Student: The target is a bacterial lipoprotein with a Yx(FWY)xxD motif. Its sequence is: MKKLLLTSVLLASVTMTSYANTSDNASSVSQNSTQSVPVSTLNGLLTDKNGMTLYTFDKDIANSGKSVCNDECAIYWPPLFAKDNAINDGDYSVITRDDGKKQWAFKGKPLYYWIKDKKVGDTTGDGFRNIWRIVKP

The starting design is a 65-residue minibinder: SEDERTYNMLKRAYNRAQRKRRRTRRALRRRPGSKRLQRKLYLTNIVLGMLPDLLRDYKEAIRRQ

The predicted pose of the binder on its target:
Amino acid sequence: MKKLLLTSVLLASVTMTSYANTSDNASSVSQNSTQSVPVSTLNGLLTDKNGMTLYTFDKDIANSGKSVCNDECAIYWPPLFAKDNAINDGDYSVITRDDGKKQWAFKGKPLYYWIKDKKVGDTTGDGFRNIWRIVKP
Amino acid sequence: SEDERTYNMLKRAYNRAQRKRRRTRRALRRRPGSKRLQRKLYLTNIVLGMLPDLLRDYKEAIRRQ
């Protein structure tokens, strides 16, 4: 058995841990094909399941269904990718990026990592250029 | 090394963004009121502003290896 259903996890470039997303959903067969929202909280801040800080970009328009952080921008601010079968859940929604990949959004704002954050609890992208924000849910 | 691969990826992204800025500036001279081109240039400049610090950090990390 390959523990790797890695195709779903390699969209989460720095965290590679969406394994927990797939293994924790053993409660129902119909729900095994739908991604759980891969977001948690640490110290009052929105994070992925591993505790890596998530950010919003002030130039993204809430509820537009779009990200404007594409191409080279997404190298610095990797998207919190969603699986193709992900569906909206409460304050969390899924958008389609310009390249066709799916991305999670919170209250209509797409979510990203920051490439310089190296460990759980880092918030080194907060306020970057005064347009990148941590999220206090 | 992983730091060398990241440095090379960021350097290639820097070169692409510089070319994108030049093309966008040329297009804006022809259509100076285009909001789409103005926004594209703005976002490209944000990317270019990030790169010196990042490239320095990874170059230093490689040097320590």
């Amino acid at each position: 058995m390959k523990k790797l259903l890695l195709t779903s996890v390699l969209l989460a470039s720095v965290t590679m841990t969406s394994y927990a997303n797939t293994s924790d959903n053993a409660s129902s067969v119909s729900q095994n094909s739908t991604q759980s929202v891969p977001v948690s909280t640490l110290n009052g801040l929105l994070t992925d399941k591993n505790g890596m800080t998530l950010y919003t970009f002030d130039k993204d328009i809430a509820n537009s269904g779009k990200s404007v952080c594409n191409d080279e921008c997404a190298i610095y601010w990797p998207p919190l990718f969603a699986k193709d079968n992900a569906i909206n859940d409460g304050d969390y929604s899924v958008i389609t990026r310009d390249d066709g990949k799916k991305q999670w959004a919170f209250k209509g704002k797409p979510l990203y990592y920051w490439i310089k954050d190296k460990k759980v609890g880092d918030t080194t992208g907060d306020g970057f250029r005064n347009i990148w924000r941590i999220v206090k849910p | 090394s992983e730091d060398e691969r990241t440095y090379n990826m960021l350097k290639r992204a820097y070169n692409r963004a510089q070319r994108k800025r030049r093309r966008t500036r040329r297009a804006l001279r022809r259509r100076p009121g285009s909001k789409r081109l103005q926004r594209k240039l703005y976002l490209t400049n944000i990317v270019l502003g990030m790169l010196p610090d990042l490239l320095r950090d990874y170059k230093e990390a490689i040097r320590r290896q």

Where does it sit?

Tutor: Its two helices lie against a helical stretch of the target carrying E72, C73, I75 and Y76. The surrounding target loops supply aromatic residues, including F57, W77, F128 and W132, and charged ones such as K59, K116 and R129. All structures and binding outcomes here come from computation, not measurement.

Student: What does A17L do in the binder's first helix, where alanine only grazes target E72?

Tutor: It is predicted to boost binding greatly and becomes the baseline, the design that further mutations build on. Leucine rests against E72, as does binder R16 now, so it may tighten the local packing in this setting.

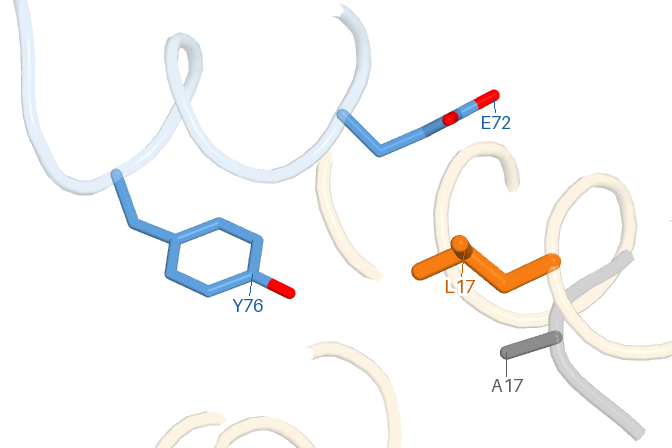
A17L beside target E72 and Y76, with the old side chain gray, the new one orange and target residues blue. Each close-up shows one of several predicted models, with close polar atoms joined by dashes; only those that persist from model to model count as bonds in the text.

Student: And D53H, in the second helix? The aspartate has no steady target contact.

Tutor: That design is a far poorer predicted binder, with no reliable placement on the target. Losing negative charge near target R129 might matter, but the contacts don't establish it.

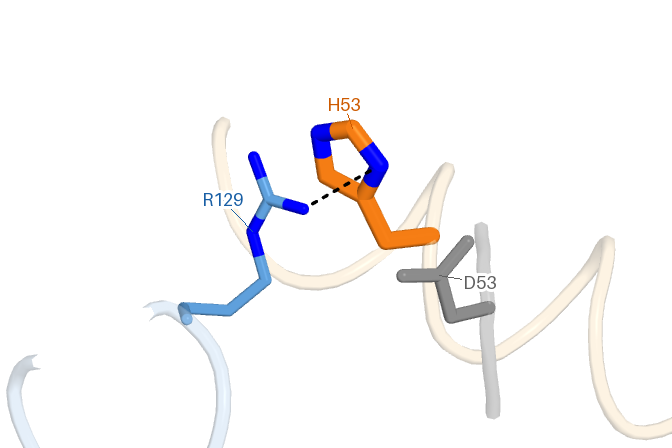
D53H near target R129.

Student: Binder I46, on the same helix, leans on target K59. What about I46L?

Tutor: The modelled interface deteriorates sharply. Leucine reaches target F57 and I131 as well as K59, so lost contacts don't explain it. Perhaps isoleucine's branching near the backbone fits better.

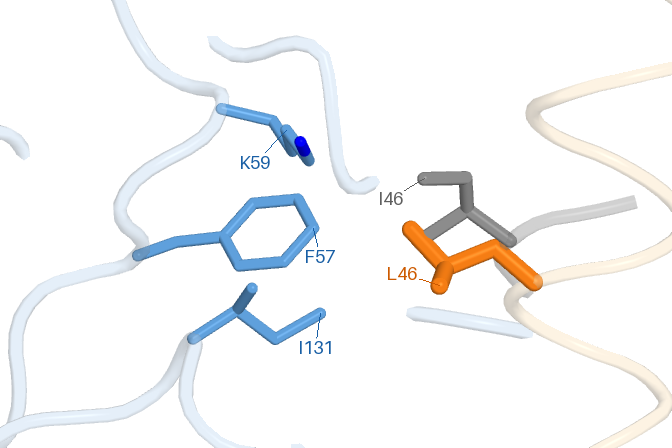
I46L with target F57, K59 and I131.

Student: What of D3W, early in the first helix, where aspartate just brushes target K118?

Tutor: It is expected to reduce affinity severely, and no dependable binding arrangement emerges. A bulky ring may suit that lysine's surroundings poorly.

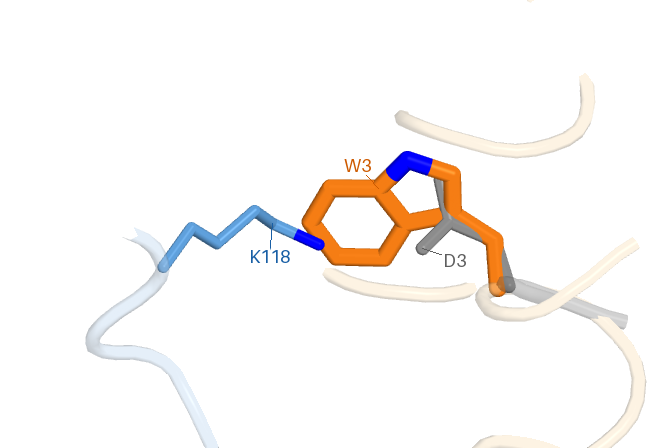
D3W near target K118, overlaid on the earlier design's pose.

Student: In the second helix, V47 touches target C73 and makes a backbone hydrogen bond to target Y76. How does V47F fare?

Tutor: It is expected to be a stronger binder and becomes the baseline. Phenylalanine keeps both contacts and adds target F57, suggesting room for aromatic packing. Binder Y58 also gains a hydrogen bond to the backbone of target I115.

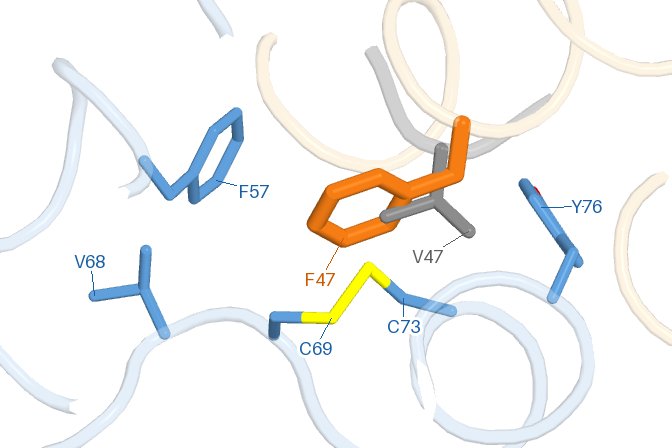
V47F among target F57, V68, C69, C73 and Y76.

Student: A turn along, M50 lies against target Y76, F128 and W132. What happens with M50E?

Tutor: Predicted binding is about the same, so the baseline keeps methionine. Glutamate still meets Y76 and F128, and hydrogen-bonds to target W77 and W132. Those bonds may offset the cost of partly burying a charge.

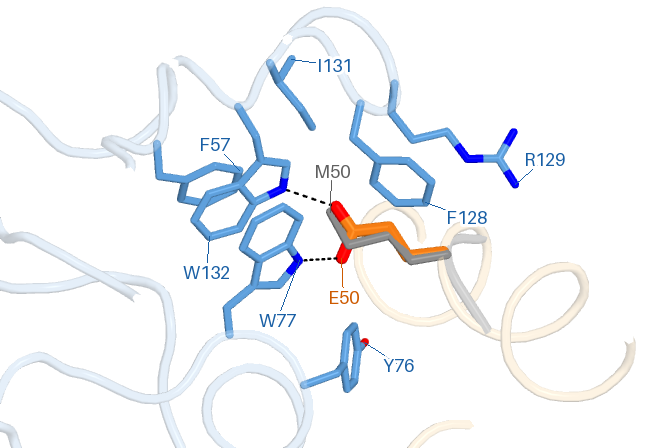
M50E amid target Y76, W77, F128 and W132.

Student: And E2Q, at the binder's tip, where glutamate hardly reaches target M1?

Tutor: Expected affinity holds level, and the mutation is not kept. Glutamine has no lasting contact, consistent with a peripheral position.

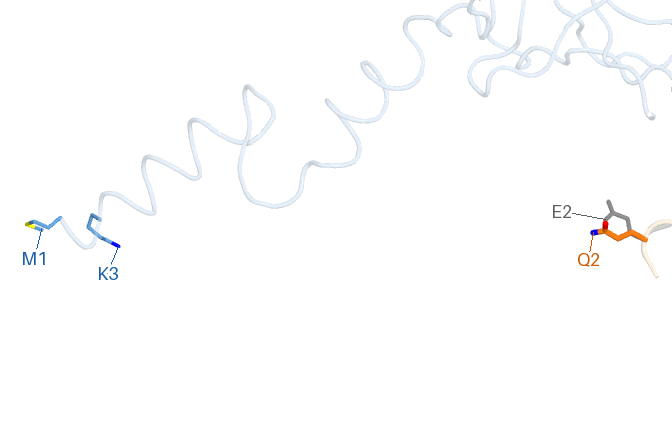
E2Q near target M1 and K3.

Student: Suppose D3L, E4R, A13V and R39Q come together. Binder A13 touches target E72, D3 skims target K118, R39 skims target K59 and V68, and E4 has no steady partner.

Tutor: The modelled interface is about as good, and the baseline stands. Valine extends to target I75 and Y76, while the other new side chains make little or no contact. Binder G49 loses its backbone hydrogen bond to target R129, so gains and losses may cancel.

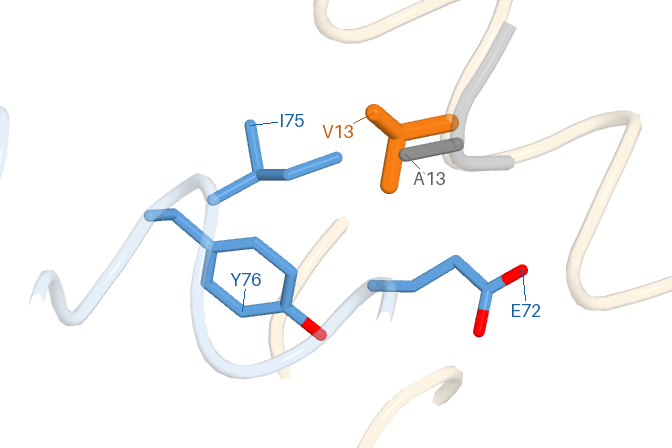
A13V with target E72, I75 and Y76.

Student: What about A61D, late in the second helix, where alanine has no regular target contact?

Tutor: Predicted binding is essentially unchanged, and the baseline stays. Aspartate finds no partner in this design either.

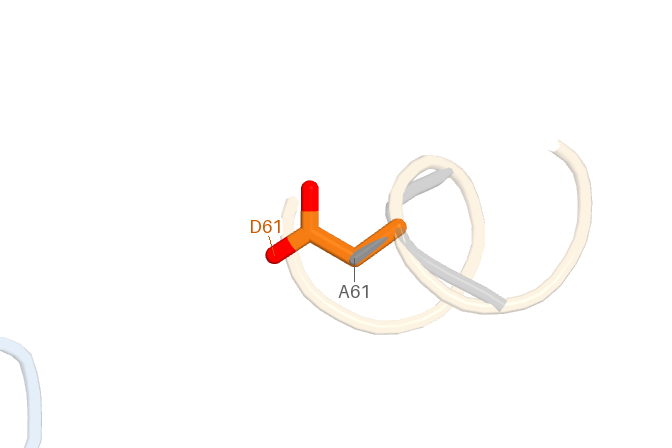
A61D, with no target residue close enough to draw.

Student: Binder T44, midway along that helix, also lacks a steady partner. Does T44I matter?

Tutor: It gives a comparable predicted binder and is set aside. Binder K20 gains packing against target E72, but the isoleucine itself stays unengaged.

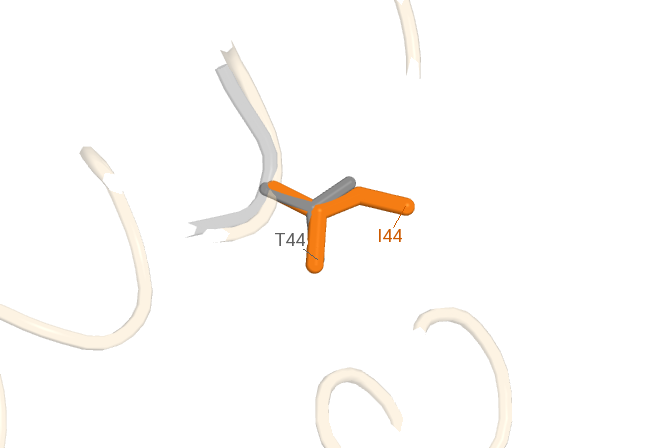
T44I, with no target residue within drawing range.

Student: What if M50W replaces the methionine against target Y76, F128 and W132?

Tutor: That is predicted to diminish binding. Tryptophan additionally reaches target F57, C73, W77, R129 and I131, but binder L43 loses target V68. The large ring may disturb how the helix sits, despite its broader reach.

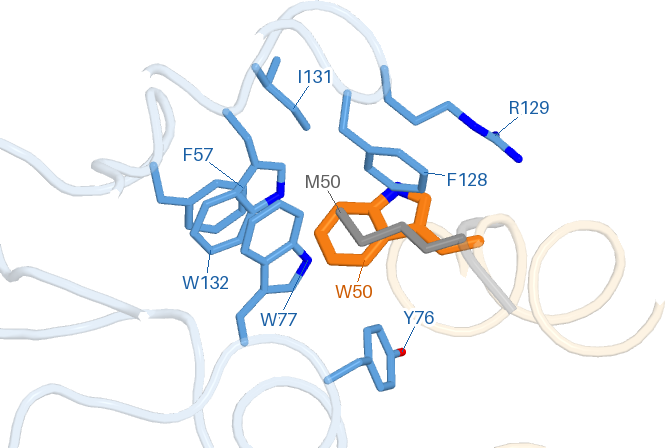
M50W among target F57, Y76, W77, F128 and W132.

Student: Consider R16L, Y42V, L43M and G49Y together. Binder R16 forms a salt bridge with target E72, Y42 hydrogen-bonds to target K59, L43 touches target V68, and G49's backbone bonds to target R129.

Tutor: This is expected to be a much weaker binder. The methionine adds target F57 and K59, and the new tyrosine engages R129, but position 16 loses its salt bridge and position 42 its hold on K59. Those losses may outweigh the gains, though no single mutation can be blamed.

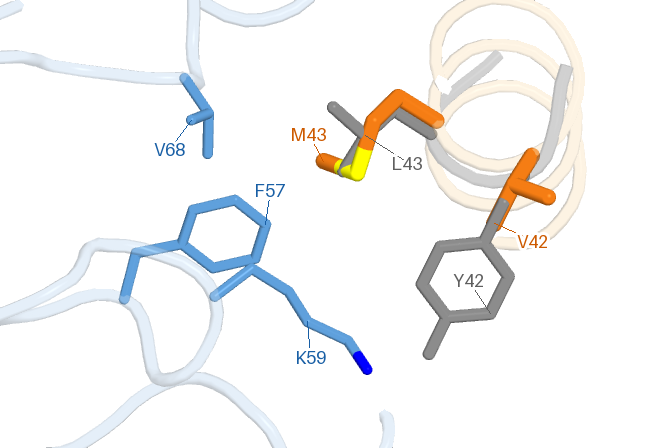
L43M and Y42V with target F57, K59 and V68.

Student: How about combining A13V, T44I, M50E and A61D? In the baseline, A13 meets target E72 and M50 the target's aromatic cluster, while T44 and A61 lack partners.

Tutor: Together they are expected to enhance affinity, and all four enter the baseline. V13 adds target I75, E50 hydrogen-bonds to target Y76 and W132, and I44 remains unengaged. D61 takes over from binder D57 in a salt bridge with target K116, and binder D53 pairs with target R129. Each mutation appears earlier in a design with level results, so the benefit seems to depend on the combination.

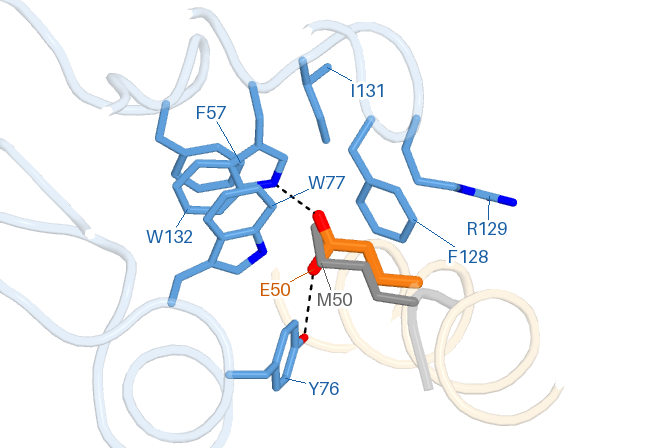
M50E in the combined design, with target Y76, F128, R129 and W132.

Student: What follows from V13I, L51R, L54G and Y58W? V13 touches target E72 and I75, and both leucines touch target Y76. L54 also meets target W114, I115 and K116, and Y58 contacts the latter two.

Tutor: The modelled interface deteriorates drastically, leaving the binder's position uncertain. Glycine removes a hydrophobic side chain and can loosen a helix, while arginine brings charge to a packing site. Either could contribute, but the four effects cannot be separated.

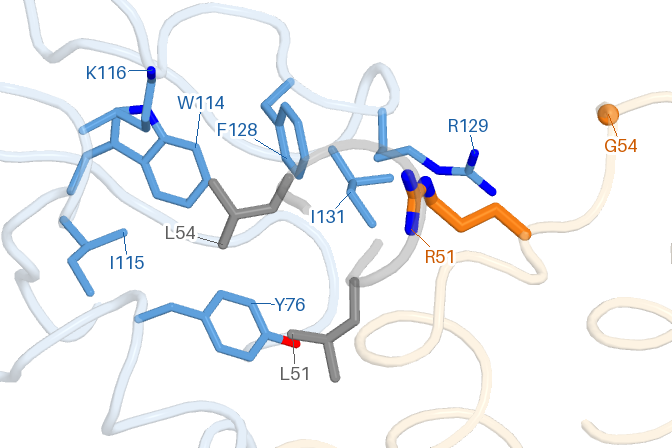
L54G and L51R overlaid on the earlier pose, near target Y76, W114, I115 and K116.

Student: Binder Y42 both rests on target K59 and hydrogen-bonds to it. What does Y42E do?

Tutor: Expected affinity hardly moves, and tyrosine stays. Glutamate makes only glancing contact with K59, which suggests the tyrosine's grip is dispensable here and that opposite charges don't guarantee a salt bridge.

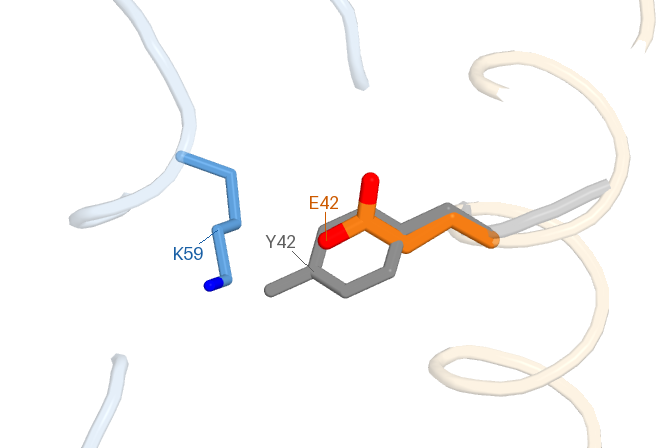
Y42E beside target K59.

Student: And L17A, reverting the leucine that lies against target E72?

Tutor: The result is a similar predicted binder, so the baseline retains leucine. Alanine scarcely reaches E72, binder L10 loses target Y76, and binder D57 gains packing with target K116. Contacts acquired since A17L may have made the leucine less necessary.

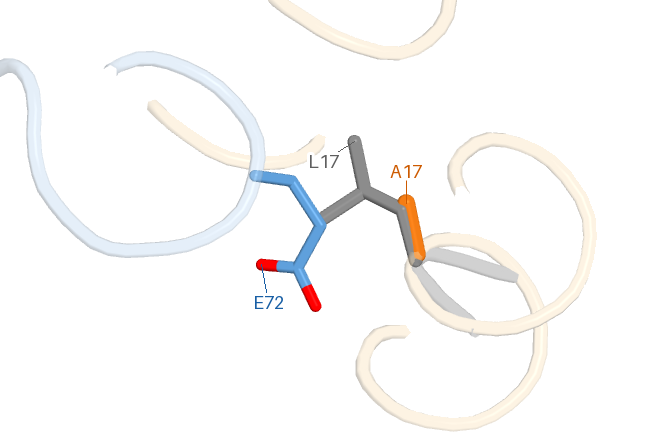
L17A beside target E72.

Student: What about D3K, R16Y, L43I and Y58W? D3 now forms a salt bridge with target K118, as R16 does with target E72. L43 touches target V68, and Y58 contacts target I115 and K116.

Tutor: They are predicted to diminish binding heavily, and no trustworthy arrangement emerges. Neither salt bridge can survive these substitutions, and lysine may repel K118, though the cause is not isolated.

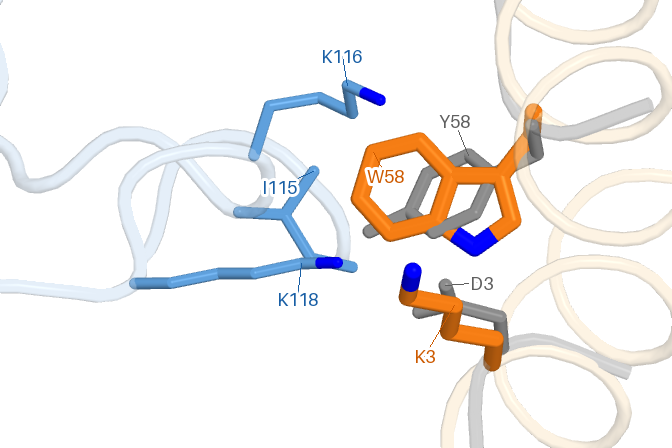
Y58W and D3K overlaid on the earlier pose, near target I115, K116 and K118.

Student: Which design comes out best overall?

Tutor: The one carrying A13V, A17L, T44I, V47F, M50E and A61D, a far better predicted binder than the start, with a confidently modelled interface: SEDERTYNMLKRVYNRLQRKRRRTRRALRRRPGSKRLQRKLYLINIFLGELPDLLRDYKEDIRRQ

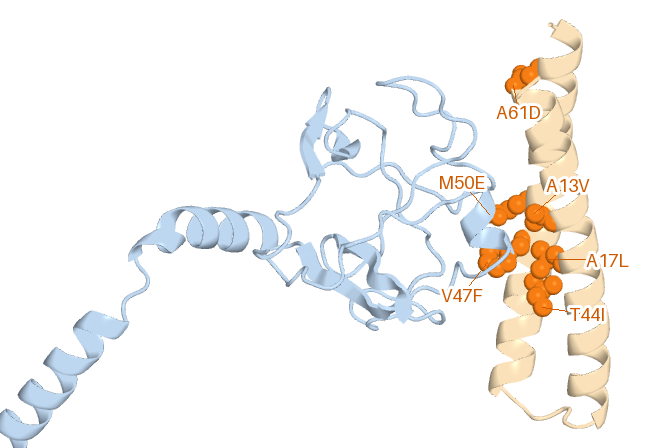
The final complex, with the target pale blue, the binder pale orange and side chains that differ from the start as orange spheres.

Student: So what does this target want from a binder?

Tutor: The predictions favor a hydrophobic center edged with complementary charges. On the binder's second helix, that means isoleucine at 46, an aromatic ring at 47 against target F57 and C73, and leucines at 51 and 54 on target Y76, though those leucines are only changed within a group. Position 50 accepts methionine or a hydrogen-bonding glutamate. On the first helix, M9, L10, V13 and L17 cover target E72, I75 and Y76, with L17's value depending on context.

Around the edge, the favored design sets basic R16 and K20 against the target's acidic D71 and E72 patch, and aspartates at 3, 53 and 61 against target K118, R129 and K116 respectively. The predictions argue against tryptophan at 3 or 50, leucine at 46, histidine at 53, and combinations that strip away salt bridges or the packing on target Y76.